Changes to an antibody Fv against an LXG domain-containing protein

The target is an LXG domain-containing protein from Bacilli, or possibly one domain of it: MKEVLQQVKDDLEKTFDNPGSANLDDSIRKLEAAKQQYGDRGTMIEDVIRSLTQARNARAQLENAGDISSTAAFGEAFVALDQAIESYTNPDNDPV

The starting Fv, numbered sequentially along each chain: VH: EVTLKESGPALVKPTQTLTLTCTFSGFSLDKYFVGVGWIRQPPGKALEWLANILTPDLIFYNPSLKNRLTISKDTSKNQVVLTMTNMDPVDTATYYCARAIASRFDVWGQGTMVTVSS VL: DIQMTQSPSSLSASVGDRVTITCLASEDISYSLAWYQQKPGKAPKLLIYAVDKLQSGVPSRFSGSGSGTDYTLTISSLQPEDFATYYCQQAYTDTITFGGGTKVEIK

Here is the predicted structure of the unmutated complex.
């Protein structure tokens, strides 16, 4: 799980250098597969997936309206991802 | 513990430039989409967003005010500065700074009242 | 800009009542919605973000729901400390807009 979360985070960080480079659908698929394989700690992975879905939708609208550097949903995805990485690093939060 | 405190003049004359400083502690501007926002509230009225500055260097301004606003950070001092030009009596409000997490404001300063009058 | 319409603008309720506050956006805001509580002379306090996520330290009697343009804050059993003004906030795209507020008063 932690390796998948870090890979998704690395992929999203590329968006700041190359706004068209992030494949949000691919990140969502990776997380869906990882959730099925490793399980979810409460709703942490679902929350990241939801935020990425919202970011994908908002990005398309922003591109139609002008220059886009970030969205609220993109920011929520980053924050949720950081929280999930921290949770899966803490030994006291073992999954059931 | 996360804290933020606004500082600046309590009284400004019309046409002058307002400079407000937000001094914060308990967090740093080193995580993506973490930063500081400014929100004002005229007496007895609703909240009005002014500007956000988020890590790494994402700056957003209220479109109706963007020609009057400049936001900047000094990470070595844990400070964010808001400058608002051409002040008018309608700008009389309590000005808040708050920690921004993406687009939400999870910890607020106490606010500072700024009165614009002759 | 996206306009946020809160309703009602004020309401009176008794301790123990279920209270519902509605926020209507002029456009689809794709779950980019937060709720704040403000007591007189105090800074706002974040209650809920991303429509339905409870901020740390906020009592479970607060909940959020909605999608598209229609969003709701619910207080399942009103407590004496819940008498305040409530604001919704949207942050879709690169703008942030607050609703006009809903004042919840003791009956």
């Amino acid at each position: 799980m932690k390796e998948v979360l870090q890979q998704v985070k690395d992929d999203l960080e590329k968006t700041f250098d190359n706004p068209g480079s992030a494949n949000l659908d691919d990140s969502i698929r990776k997380l869906e597969a990882a959730k099925q394989q490793y399980g979810d700690r409460g709703t942490m992975i679902e929350d990241v997936i939801r935020s990425l879905t919202q970011a994908r939708n908002a990005r398309a609208q922003l591109e139609n309206a002008g220059d886009i550097s970030s969205t609220a949903a993109f920011g929520e995805a980053f924050v949720a991802l950081d929280q999930a990485i921290e949770s899966y690093t803490n030994p006291d939060n073992d999954p059931v | 513990e996360v804290t933020l405190k606004e500082s600046g003049p309590a009284l400004v004359k019309p046409t002058q430039t307002l400079t407000l400083t937000c001094t914060f502690s308990g967090f740093s501007l080193d995580k993506y989409f973490v930063g500081v926002g400014w929100i004002r509230q005229p007496p007895g009225k609703a909240l009005e967003w002014l500007a956000n500055i988020l890590t790494p260097d994402l700056i957003f301004y209220n479109p109706s005010l963007k020609n009057r606003l400049t936001i900047s950070k000094d990470t070595s001092k844990n400070q964010v500065v808001l400058t608002m030009t051409n002040m008018d009596p309608v700008d009389t409000a309590t000005y808040y700074c708050a920690r921004a997490i993406a687009s939400r404001f999870d910890v607020w300063g106490q606010g500072t009242m700024v009165t614009v009058s002759s | 800009d996206i306009q946020m319409t809160q309703s009602p603008s004020s309401l009176s309720a008794s301790v123990g009542d279920r209270v519902t506050i509605t926020c209507l956006a002029s456009e689809d805001i794709s779950y980019s919605l937060a709720w704040y509580q403000q007591k007189p002379g105090k800074a706002p306090k974040l209650l809920i973000y991303a429509v339905d996520k409870l901020q740390s330290g906020v009592p479970s009697r607060f909940s959020g729901s909605g999608s598209g343009t229609d969003y709701t804050l619910t207080i399942s059993s009103l407590q004496p400390e819940d008498f305040a003004t409530y604001y919704c906030q949207q942050a879709y795209t690169d703008t942030i807009t607050f609703g006009g507020g809903t004042k919840v008063e003791i009956k």

All structures here, and all verdicts on whether a change helps, harms or preserves binding, are computed rather than measured.

Step 1. Problem: Is the Fv a worse binder after light-chain A91L+T93P than the starting sequence is? Solution: No, it is predicted to bind better. Light-chain A91 only grazes target A72, whereas the longer leucine reaches target I68 and S69. Light-chain T93 rests on target L62, while the proline makes a backbone-to-backbone hydrogen bond with target I68. The Fv shifts, bringing heavy-chain W49 and F60 against target I68 and taking light-chain Y92 off target A58 and Q61. A stiffer loop and better burial of the target isoleucine may both help, though neither change is tested alone. This design becomes the parent sequence.

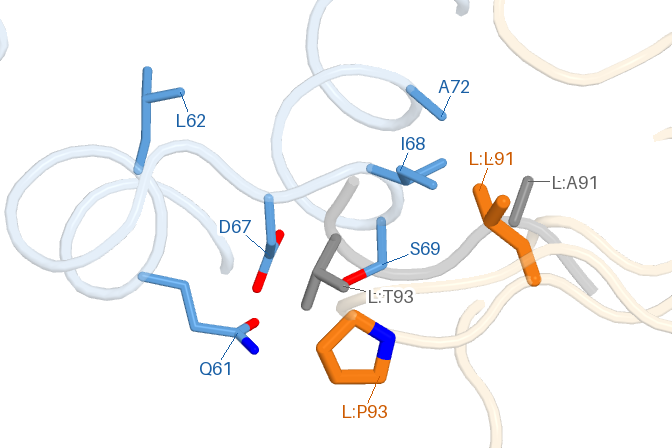
Light-chain A91L+T93P near target L62, I68, S69 and A72, with old side chains gray, new ones orange and target residues blue. Throughout, dashed lines are the polar contacts of just the one model drawn; the description keeps to bonds found in a majority of the models.

Step 2. Problem: True or false: with light-chain Y31F+S56G, the Fv no longer binds as well as the parent sequence. Solution: False; it is predicted to bind about as well. Light-chain F31 keeps the tyrosine's contact with target Q54 and adds target A73, suggesting that the hydroxyl is dispensable. Light-chain position 56, in CDR-L2, has no lasting contact with the target in either form. The parent sequence stays.

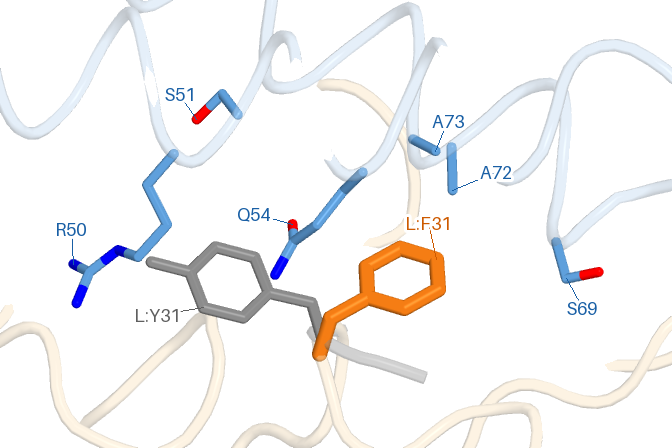
Light-chain Y31F with target R50, Q54 and A73.

Step 3. Problem: Can you tell me whether heavy-chain A102S + light-chain P93G damages the interface? Solution: Yes, binding is expected to suffer. Heavy-chain A102 fits against target A72, G75 and E76; serine keeps G75 and hydrogen-bonds to the A72 backbone, but loses E76. Light-chain G93 gives up the backbone bond to target I68 and merely brushes that stretch. Flexible glycine may loosen CDR-L3, though the serine could share the blame. Neither change is kept.

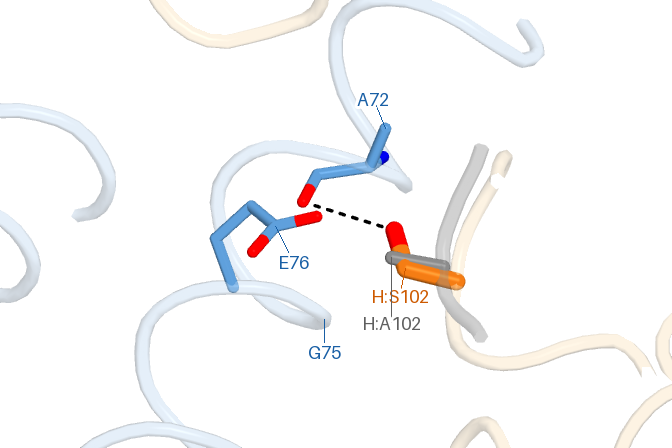
Heavy-chain A102S with target A72, G75 and E76.

Step 4. Problem: Does light-chain Y92T+D94S make a worse binder than the parent sequence? Solution: No, modelled binding is about the same. Before and after, light-chain position 92 only skims target I68 and S69, and light-chain position 94 only skims I68, so these side chains probably contribute little. Heavy-chain Y32 stops nestling against target E13, at no evident net cost. The parent sequence is retained.

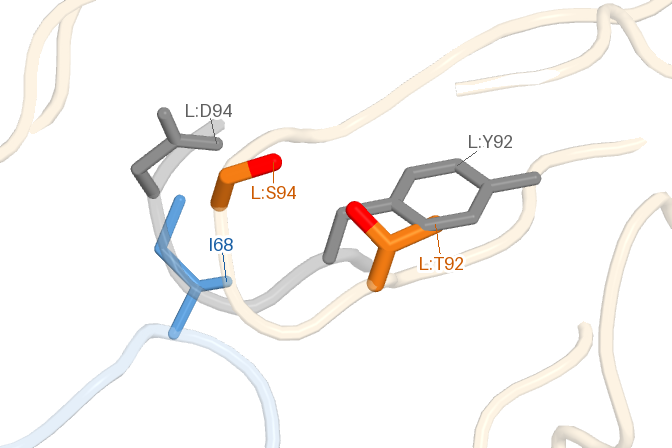
Light-chain Y92T+D94S beside target I68.

Step 5. Problem: True or false: with heavy-chain F33Q + light-chain P93S, the Fv falls short of the parent sequence. Solution: True, it is predicted to bind far less well. Heavy-chain F33 lies among target F16, T71, F74, G75 and F78, a largely nonpolar patch that probably suits glutamine poorly. The light-chain proline that bonds to target I68 goes too. The altered Fv cannot be placed reliably on the target, so its contacts are unknown, and the pair is dropped.

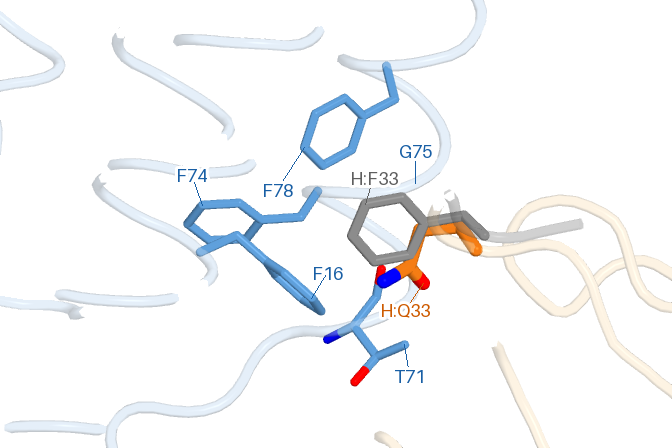
Heavy-chain F33Q with target F16, T71, F74, G75 and F78.

Step 6. Problem: Would you say that heavy-chain F60L + light-chain S56Y damages the interface? Solution: Yes, predicted binding suffers. Heavy-chain F60, in CDR-H2, leans on target I68 and T71, but leucine holds neither, and light-chain position 56 still makes no regular contact. The Fv shifts, and despite some gains elsewhere, heavy-chain W49 loses target I68 and heavy-chain L58 loses target F16. The missing ring is the likelier cause. The parent sequence stands.

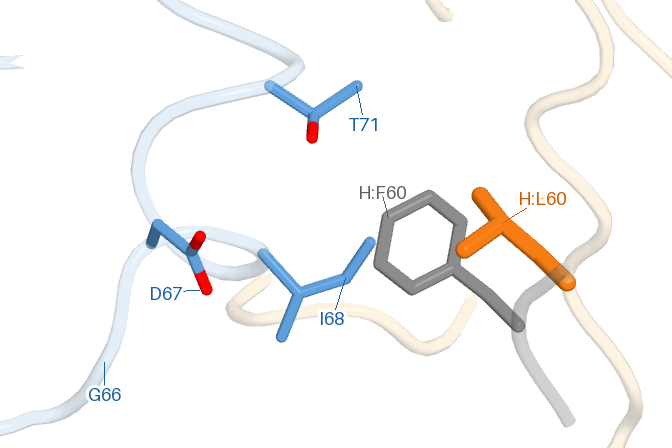
Heavy-chain F60L with target D67, I68 and T71.

Step 7. Problem: Is the Fv a worse binder than the parent sequence after heavy-chain I101F + light-chain S56V? Solution: Yes, it is computed to bind worse. In CDR-H3, phenylalanine meets only target V79, as isoleucine does, and light-chain V56 stays out of the interface. Heavy-chain A102 loses target E76, while heavy-chain Y32 shifts its contacts from target E13 toward F16 and D17. The bulkier ring may disturb its neighbours without gaining a partner. Both changes are discarded.

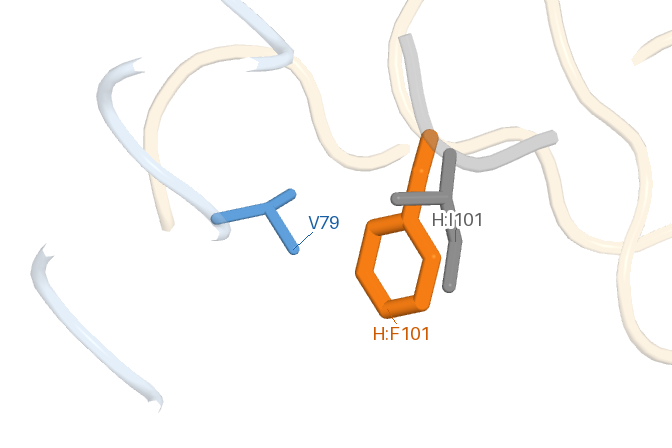
Heavy-chain I101F beside target V79.

Step 8. Problem: True or false: with heavy-chain I101Y + light-chain I96M, the Fv no longer matches the parent sequence. Solution: True, it is predicted to bind less well. Again a ring at heavy-chain position 101 finds nothing beyond target V79. Methionine loses the contact that light-chain I96 makes with target I68, and light-chain L91 comes off target S69. Either the added bulk or the looser fit around I68 could be responsible. Neither change carries forward.

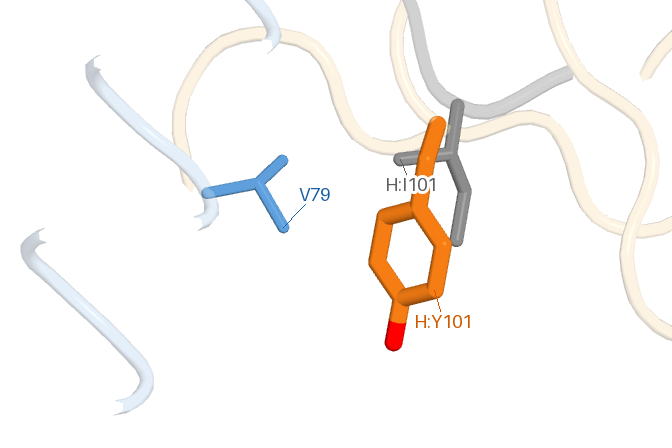
Heavy-chain I101Y beside target V79.

Step 9. Problem: Can you tell whether heavy-chain F33I+R104K harms the interface? Solution: Yes, binding is expected to weaken. Heavy-chain I33 touches the same target residues as the phenylalanine, and heavy-chain K104 preserves the salt bridge to target E76. Only the contact between light-chain L91 and target S69 disappears, so the contacts explain little. Similar side chains may reach the same partners yet fit less snugly. The parent sequence stays.

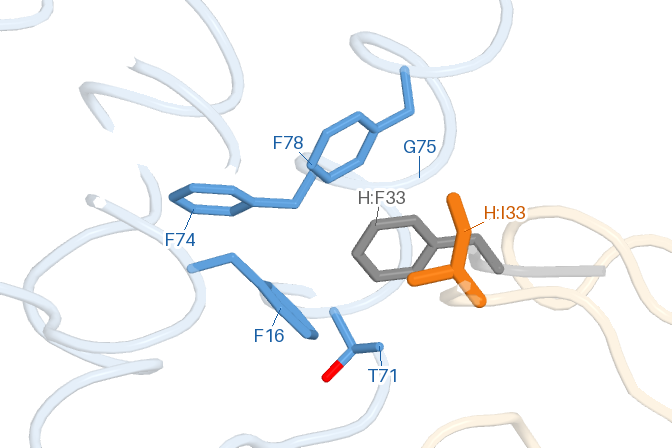
Heavy-chain F33I with target F16, T71, F74, G75 and F78.

Step 10. Problem: Is the Fv a worse binder after light-chain P93D than the parent sequence is? Solution: Yes, it is predicted to bind far worse. Proline's backbone bonds to target I68, whereas aspartate yields no dependable model of the complex. This lone change shows that the position matters in its own right. Plausibly the loop loses proline's restraint, and the new negative charge is repelled by nearby target D67. The proline stays.

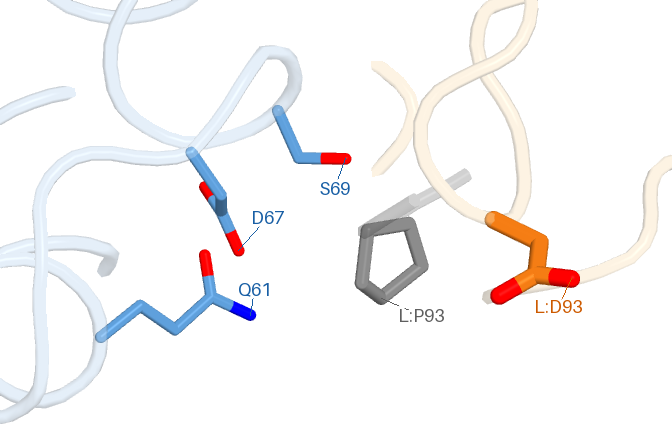
Light-chain P93D with target Q61, D67 and S69.

Step 11. Problem: True or false: heavy-chain F60V + light-chain P93H leaves the Fv binding less well than the parent sequence. Solution: True, and the predicted loss is large. Both original residues engage target I68, one by its ring and one by its backbone. No trustworthy arrangement emerges for their replacements. Steps 6 and 10 suggest that either change could hurt, and neither is adopted.

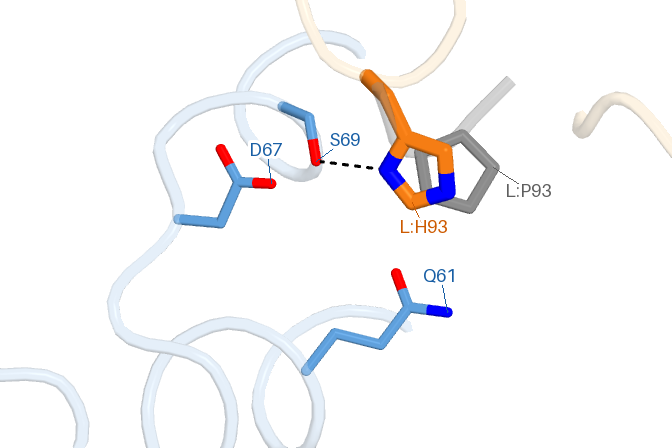
Light-chain P93H with target Q61, D67 and S69.

Step 12. Problem: Could you tell me whether heavy-chain Y32K damages the interface? Solution: No, it is predicted to benefit binding. In CDR-H1, the tyrosine hydrogen-bonds to target E13 and lies against E13 and F78. Lysine forms salt bridges with target E13 and D17 while touching target F16 and F78. A charged tip on a hydrocarbon stem seems well matched to a surface where acids border aromatic rings. This becomes the parent sequence.

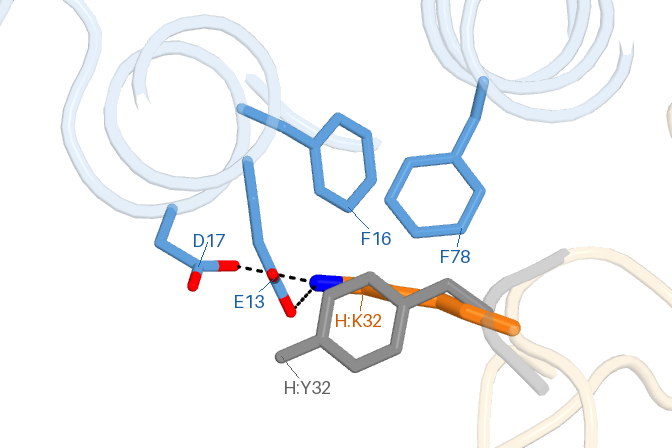
Heavy-chain Y32K with target E13, F16, D17 and F78.

Step 13. Problem: Does heavy-chain I101S+S103Y make a worse binder than the parent sequence? Solution: No, modelled binding improves. Heavy-chain S103 hardly reaches target A72, but tyrosine spreads across target I68, T71 and A72 and hydrogen-bonds to T71. Heavy-chain S101 still meets target V79, and heavy-chain K31 gains target D82. Heavy-chain F33, W49 and L58 lose target F74, I68 and F16, respectively. The tyrosine plausibly fills unused space, although its effect is not isolated. Both changes enter the parent sequence.

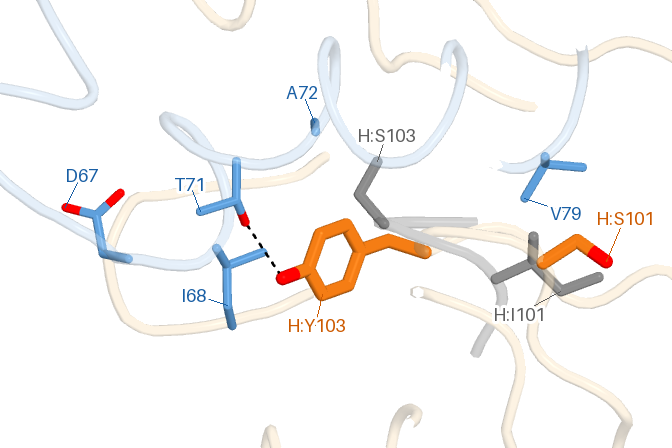
Heavy-chain I101S+S103Y with target I68, T71, A72 and V79.

Step 14. Problem: True or false: with heavy-chain F105L, the Fv no longer binds as well as the parent sequence. Solution: True, predicted binding is much poorer. Neither side chain stays in touch with the target, so direct contacts cannot explain it. Heavy-chain K31, S101 and Y103 lose target D82, V79 and I68, respectively, while heavy-chain F33, W49 and F60 gain contacts. The phenylalanine may support the shape of CDR-H3 from beneath, and it is retained.

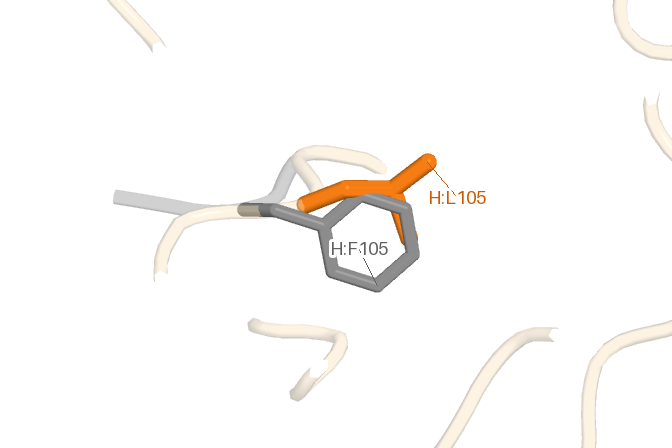
Heavy-chain F105L, with no target residue near enough to draw.

Step 15. Problem: Would you say that heavy-chain K32Y + light-chain Y92S damages the interface? Solution: No, binding is expected to benefit. In the present parent sequence, heavy-chain K32 holds only a salt bridge to target D17 and a contact with target F78. The restored tyrosine covers target E13, F16, D17 and F78 and hydrogen-bonds to D17. Light-chain S92 turns a glancing contact into a backbone-to-backbone hydrogen bond with target S69. Heavy-chain F33 and W49 regain target F74 and I68, though light-chain K53 loses a hydrogen bond to target S51. Since lysine is favored in step 12, either the altered surroundings now suit tyrosine or the serine outweighs a cost of restoring it. Both changes carry forward.

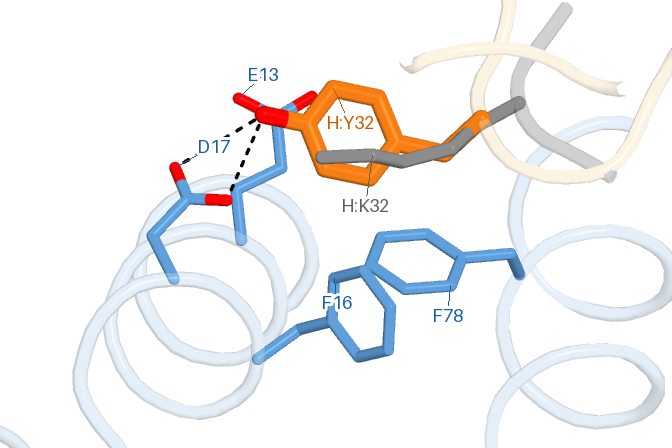
Heavy-chain K32Y with target E13, F16, D17 and F78.

Step 16. Problem: Is the Fv a worse binder after heavy-chain Y32P+S101G than the parent sequence is? Solution: Yes, it is predicted to bind far worse. Proline forfeits all of the tyrosine's contacts, and glycine leaves target V79 for a faint touch on target E76. Heavy-chain K31 and P56 also lose target D82 and F16. Besides removing contact surface, these changes may distort their loops. The parent sequence stands.

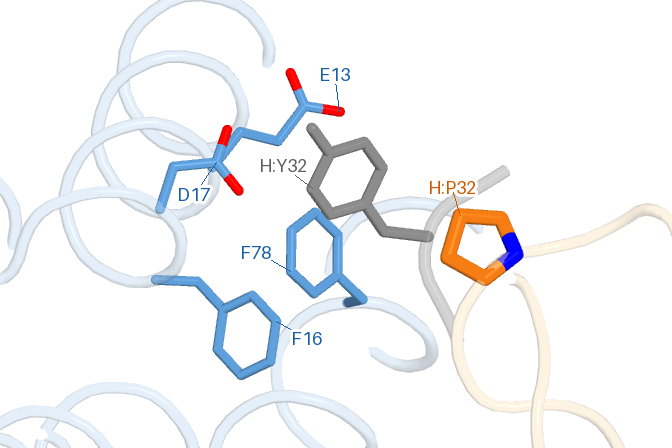
Heavy-chain Y32P with target E13, F16, D17 and F78.

The best design comes from step 15 and carries heavy-chain I101S+S103Y and light-chain A91L+Y92S+T93P. Its interface is modelled with confidence, and it is predicted to bind far better than the starting Fv.

Its sequence is: VH: EVTLKESGPALVKPTQTLTLTCTFSGFSLDKYFVGVGWIRQPPGKALEWLANILTPDLIFYNPSLKNRLTISKDTSKNQVVLTMTNMDPVDTATYYCARASAYRFDVWGQGTMVTVSS VL: DIQMTQSPSSLSASVGDRVTITCLASEDISYSLAWYQQKPGKAPKLLIYAVDKLQSGVPSRFSGSGSGTDYTLTISSLQPEDFATYYCQQLSPDTITFGGGTKVEIK

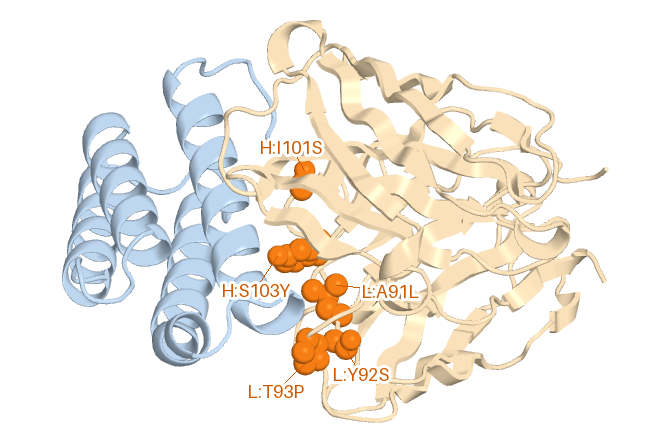
The whole final complex, with the target pale blue, the Fv pale orange and side chains that differ from the start as orange spheres.

What, then, does this target want from a binder? The predictions favor a nonpolar enclosure for target I68, built from heavy-chain W49, F60 and Y103 and light-chain L91 and I96, with backbone hydrogen bonds from light-chain P93 and S92 to target I68 and S69. On the target's helices, they favor phenylalanine at heavy-chain position 33 against target F16, F74 and F78. Heavy-chain position 32 does best with a nonpolar body and a polar tip that reaches target D17, whether tyrosine or lysine. Small heavy-chain S101 and A102 sit against target V79 and G75, and positively charged heavy-chain R104 pairs with target E76.

The predictions argue most directly against aspartate at light-chain position 93 and leucine in place of heavy-chain F105. With less certainty, because the changes come in pairs, they disfavor other replacements of light-chain P93, methionine at light-chain position 96, losing the rings of heavy-chain F33 or F60, a ring or glycine at heavy-chain position 101, and proline at heavy-chain position 32.